# Fitting a minibinder to a HEPN AbiU2-like domain

A tryptophan sits in the middle of this site, with hydrophobic patches beside it and charged residues around the rim. The target is a HEPN AbiU2-like domain-containing protein from Gammaproteobacteria, and the binder has 69 residues. All structures and binding changes here are computational predictions, not observations.

Target: MPLMPAPVIEKLKLMDSLTEERYVFYRLCAGDIQECVKSLEMLSDAVSDRMRVVLIKASIVSYARPFSGNESQYRDKGKWRLDKKYVPKEFCEVHKQAIEYRDKLIAHSDIPHRSPELLRGGPHFAIGHNAPLDEEYVEFSKVLFPASAALLKELWDLIISYEKESL

Starting binder: MSLLERKEAAKKLLDIASKKGNLKVMAAALSIFGDLYDPDYDGSEEAFKKFVDFVKENIDDPKVEKILD

The tryptophan is the target's W156, which the binder's first two helices both touch. Each candidate makes substitutions in the incumbent, the best binder so far.

## The hydrophobic centre

After S18V, L30I and Y37E, predicted affinity is much higher. Where serine made no steady contact, V18 on helix 1 meets the target's F91, A149 and A150. On helix 2, I30 keeps leucine's contacts with target V37, A149 and L152 and adds W156, though a backbone hydrogen bond goes. E37 trades tyrosine's packing and hydrogen bonds for a salt bridge to target R27, despite the like charge of nearby E163. Better hydrophobic coverage plausibly helps, but no substitution is isolated. All three carry forward.

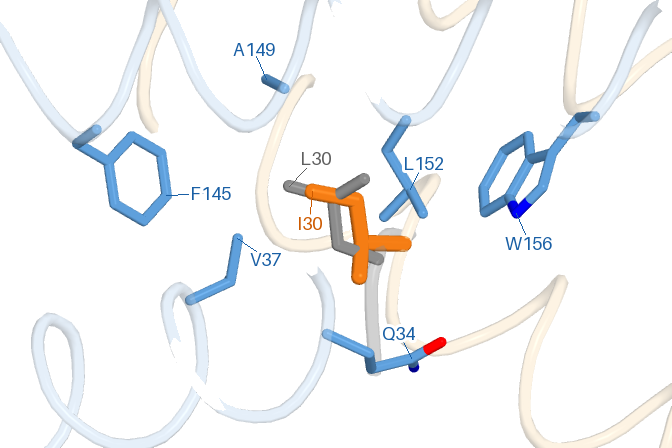
L30I near target V37, A149, L152 and W156, with the old side chain gray, the new one orange and target residues blue. Throughout, dashed lines are the polar contacts of just the one model drawn; the description keeps to bonds found in a majority of the models.

Should D15E, V18T and I30L be adopted, the target is expected to be held far more weakly. The model finds no reliable placement. Threonine brings a hydroxyl to valine's nonpolar patch, and leucine restores a side chain that missed target W156. Either might matter, as might the longer acid at 15.

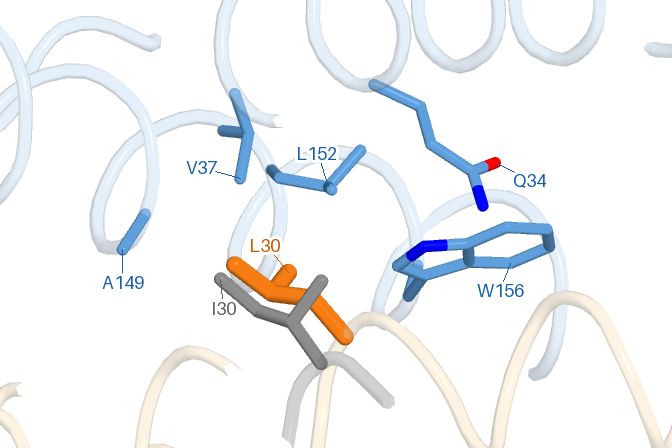
I30L beside target V37, A149, L152 and W156.

Against the incumbent, L4V, I30E and E37H are predicted to leave a far poorer binder. No trustworthy complex emerges. My main suspect is the carboxylate at 30, since burying charge among hydrophobic side chains is costly, although histidine also replaces the acid paired with target R27.

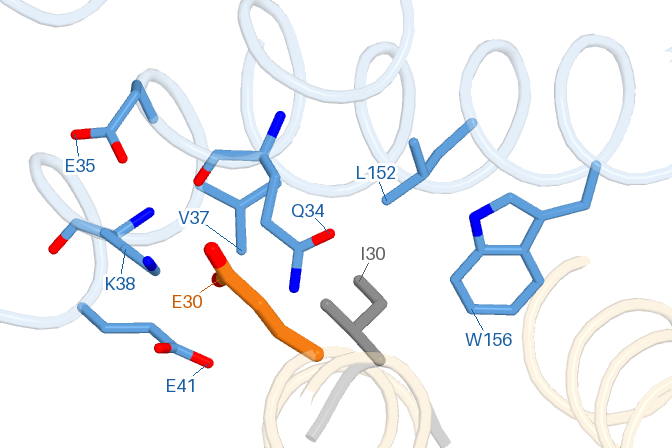
I30E laid onto the earlier pose, near target V37, L152 and W156.

## The face of helix 1

Introduced together, K7S, K11D and V18Y are a large predicted setback. The docking becomes uncertain. The binder's K7 and K11 pair with target E163 and D157; serine removes one positive charge, and aspartate sets acid against acid. Tyrosine may also overfill valine's spot.

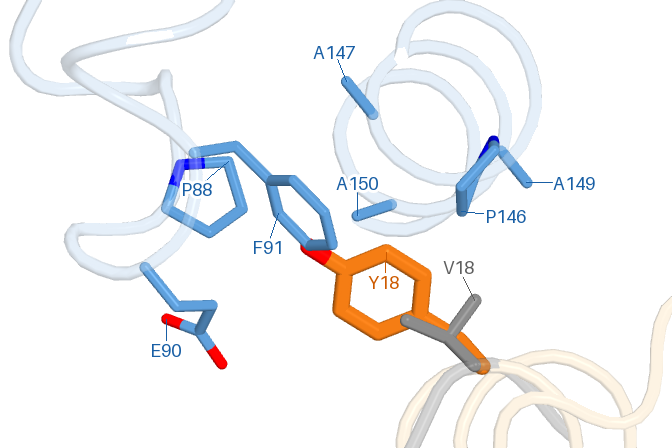
V18Y laid onto the earlier pose, near target F91, A149 and A150.

After K11I, L14R and M26K, computed affinity is much lower. No convincing pose remains. In the incumbent, L14 lies against target A149, K153 and W156, while M26 covers F145, P146 and A149. Charges probably suit neither surface, and isoleucine cannot replace lysine's salt bridge.

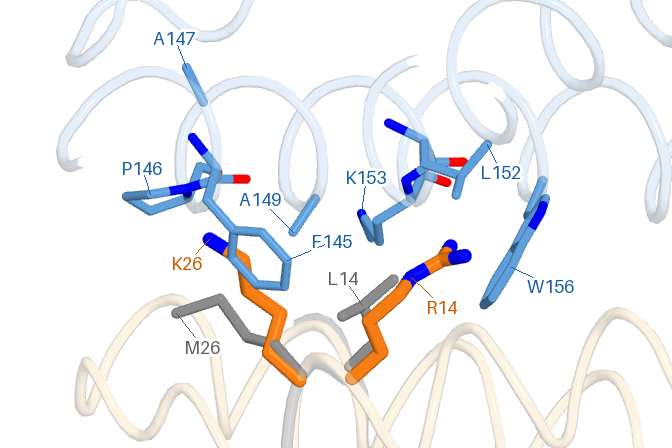
M26K and L14R laid onto the earlier pose, near target F145, A149, K153 and W156.

With K11L, L14T and A27N, the modelled hold is far weaker. The binder's position is unresolved. Leucine cannot pair with target D157 either, and threonine offers W156 less hydrophobic surface. The binder's A27 only grazes the target, so asparagine's role is unclear.

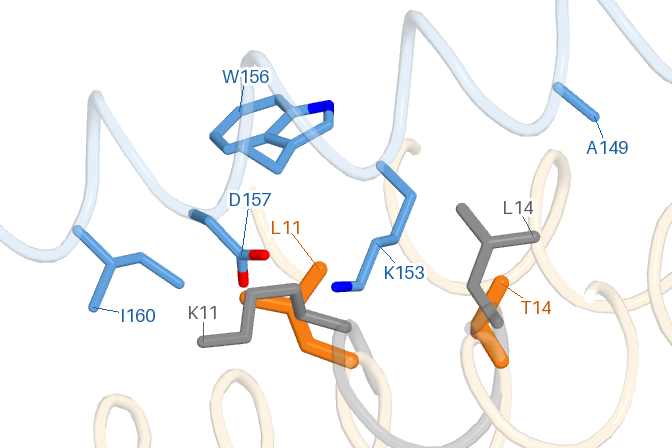
K11L and L14T near target K153, W156 and D157.

## The centre and its margins

D15G, I30R and E37D are predicted to make a far poorer binder. Its placement is unreliable. Arginine puts charge at the hydrophobic centre, glycine tends to destabilize helices, and the shorter aspartate may struggle to reach target R27.

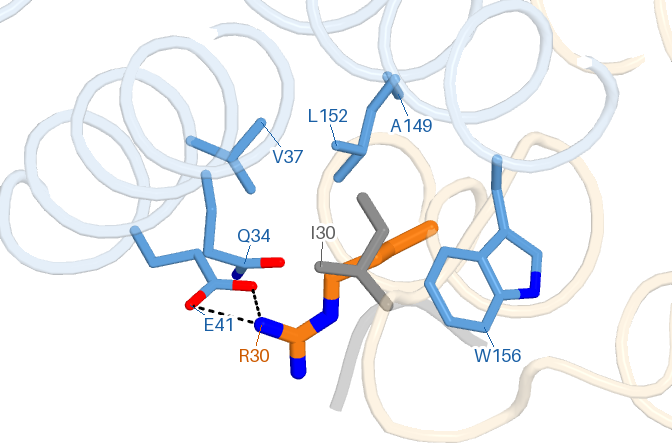
I30R near target V37, E41, L152 and W156.

The combination of D15A, I30F and F33L is a major computed setback. The model cannot settle on a complex. Phenylalanine may crowd position 30, while leucine replaces a ring lying on target W156 and I160. Keeping both positions hydrophobic is not enough in this combination.

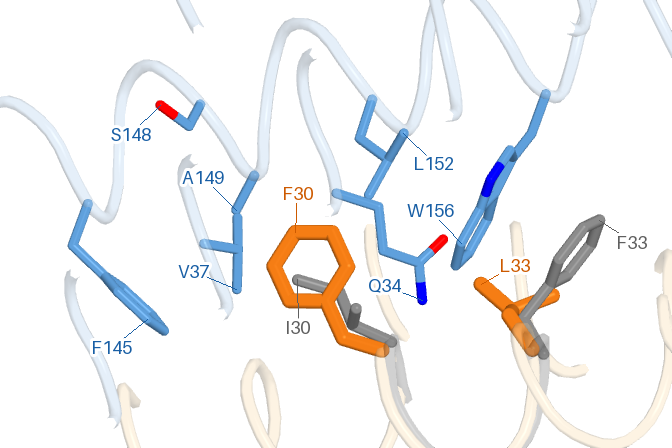
I30F and F33L laid onto the earlier pose, near target V37, L152 and W156.

After L4N, E8D and L23F, predicted affinity falls sharply. F23 keeps leucine's contact with target F145 and adds P146. However, N4 loses target K164, D8 makes no steady contact, and the binder's K7 loses its salt bridge to E163. The loosened start of helix 1 seems to outweigh the extra packing.

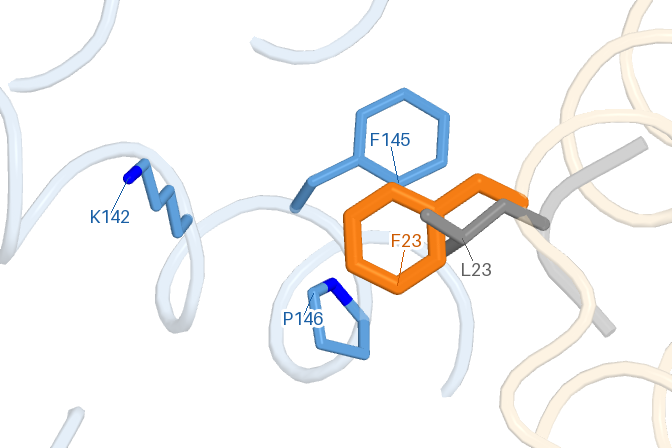
L23F beside target F145 and P146.

Should L4F, K11Y and A29W go in, expect a far weaker hold. There is no dependable pose to inspect. Tyrosine forfeits the charge pairing with target D157, and tryptophan may not fit where alanine just brushes W156.

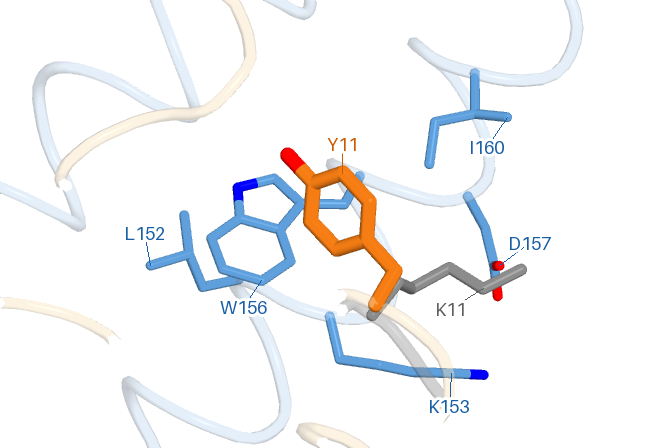
K11Y laid onto the earlier pose, near target K153, W156 and D157.

E8H, D15N and I30V leave a much poorer binder in the prediction. The binding arrangement is uncertain. Valine, a carbon short of isoleucine, may underfill the centre, but helix 1 also loses acids near target K164 and K153.

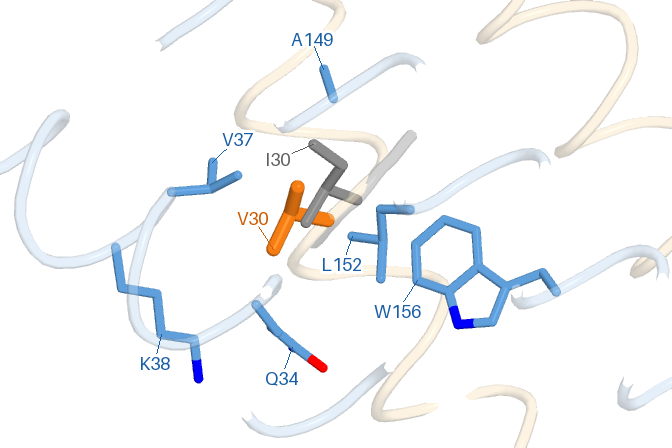
I30V near target V37, A149, L152 and W156.

Together, L14A, A27M and G34N are a severe predicted setback. No credible docking results. Alanine removes most of the side chain that meets target W156 from position 14, while the other substitutions add bulk where the binder only skims the surface.

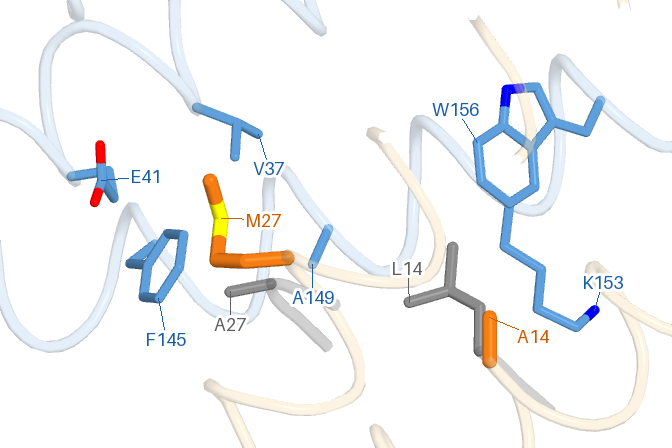
A27M and L14A near target E41, F145, K153 and W156.

After E8Y, L14M and D15F, modelled affinity is far lower. The pose is again unresolved. Aromatics replace acids near the target's lysines, and flexible methionine may fit less snugly than leucine; these effects cannot be separated.

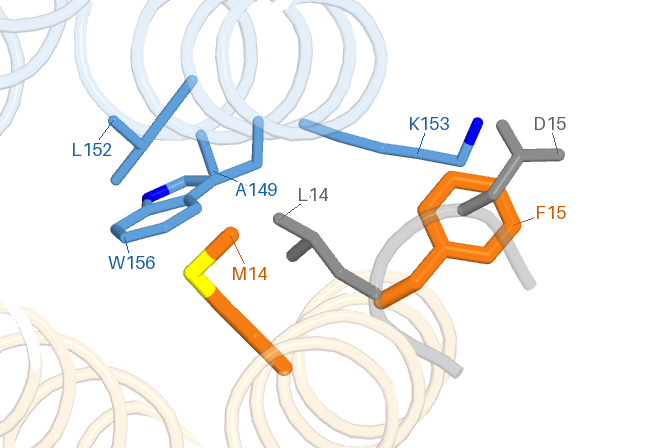
L14M and D15F near target A149, K153 and W156.

## The polar edge of helix 2

With L23R, A27S and G34E, the target is predicted to be held more tightly. R23 still rests on target F145, as leucine did. S27 turns a glancing contact into a hydrogen bond with target E41, and E34 forms a salt bridge to target K38 that glycine could not. Matching these polar partners while preserving the core likely explains the gain. This candidate becomes the incumbent.

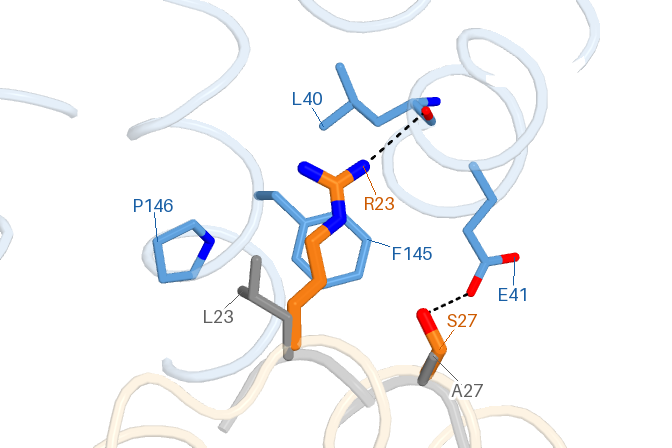
L23R and A27S beside target F145 and E41.

Against this incumbent, E8N, E34P and E37L are predicted to leave a far poorer binder. Their salt bridges to target K164, K38 and R27, respectively, disappear. P34 now touches target Q34 and L37 reaches W156 and I159, but this packing apparently cannot compensate. Proline may also distort helix 2, where I30 loses target W156 and F33 loses I160.

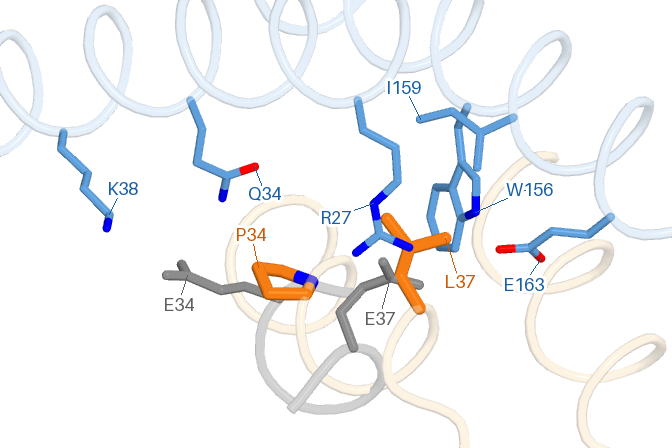
E37L and E34P near target R27, Q34, K38 and W156.

## Along the tryptophan's helix

Introduced into the incumbent, L4I, D15E and F33G are roughly neutral for predicted binding. I4 adds target I160 to its K164 contact, and E15 gains a salt bridge with target K153, which aspartate merely lay against. Glycine gives up nearly all of the ring's packing on target W156 and I160. Gains might be offsetting losses; the incumbent stays.

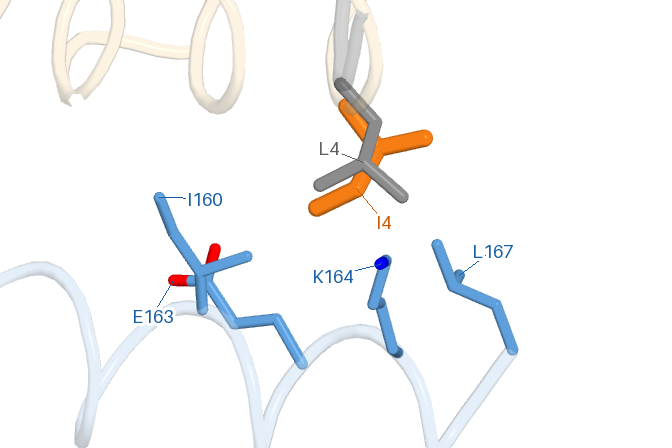
L4I near target I160 and K164.

After L4I, D15E and D53A, computed affinity is about the same. The new contacts of I4 and E15 recur, and position 53, on helix 3, has no steady target contact before or after. With F33 intact there is still no clear gain, which suggests that these additions are worth little and that the ring is more dispensable than it looks. The incumbent stays.

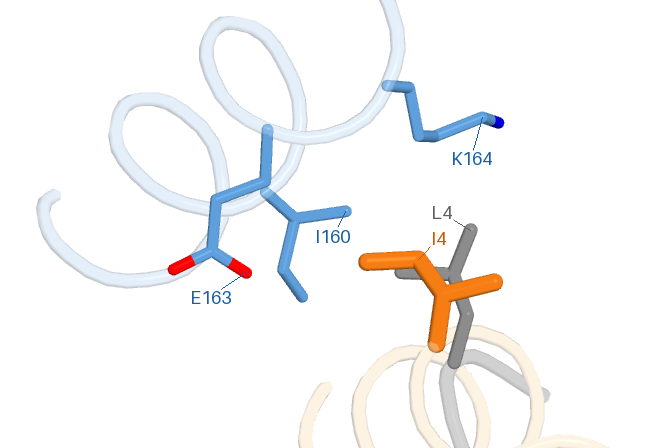
L4I beside target I160, E163 and K164.

## What the site asks for

The best design carries S18V, L23R, A27S, L30I, G34E and Y37E. It has a confidently modelled interface and is predicted to bind far better than the starting binder.

Final binder: MSLLERKEAAKKLLDIAVKKGNRKVMSAAISIFEDLEDPDYDGSEEAFKKFVDFVKENIDDPKVEKILD

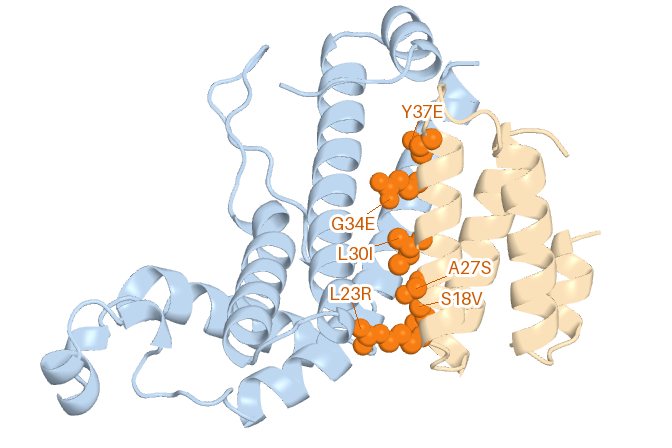
The final complex, with the target pale blue, the binder pale orange and side chains that differ from the start as orange spheres.

The predictions favor a closely fitted hydrophobic centre: binder L14 and I30 against target W156 and A149, V18 by F91, and M26 over F145 and P146.

Around it, they favor complementary polar groups. Binder K7 and K11 meet target E163 and D157; binder E8, E34 and E37 meet target K164, K38 and R27; and binder S27 hydrogen-bonds to target E41. Positions 4, 15 and 33 tolerate at least some change.

The predictions argue against charging or resizing the central side chains, putting proline in helix 2, and trading rim salt bridges for packing. Because substitutions come in groups, each single-position preference remains an inference.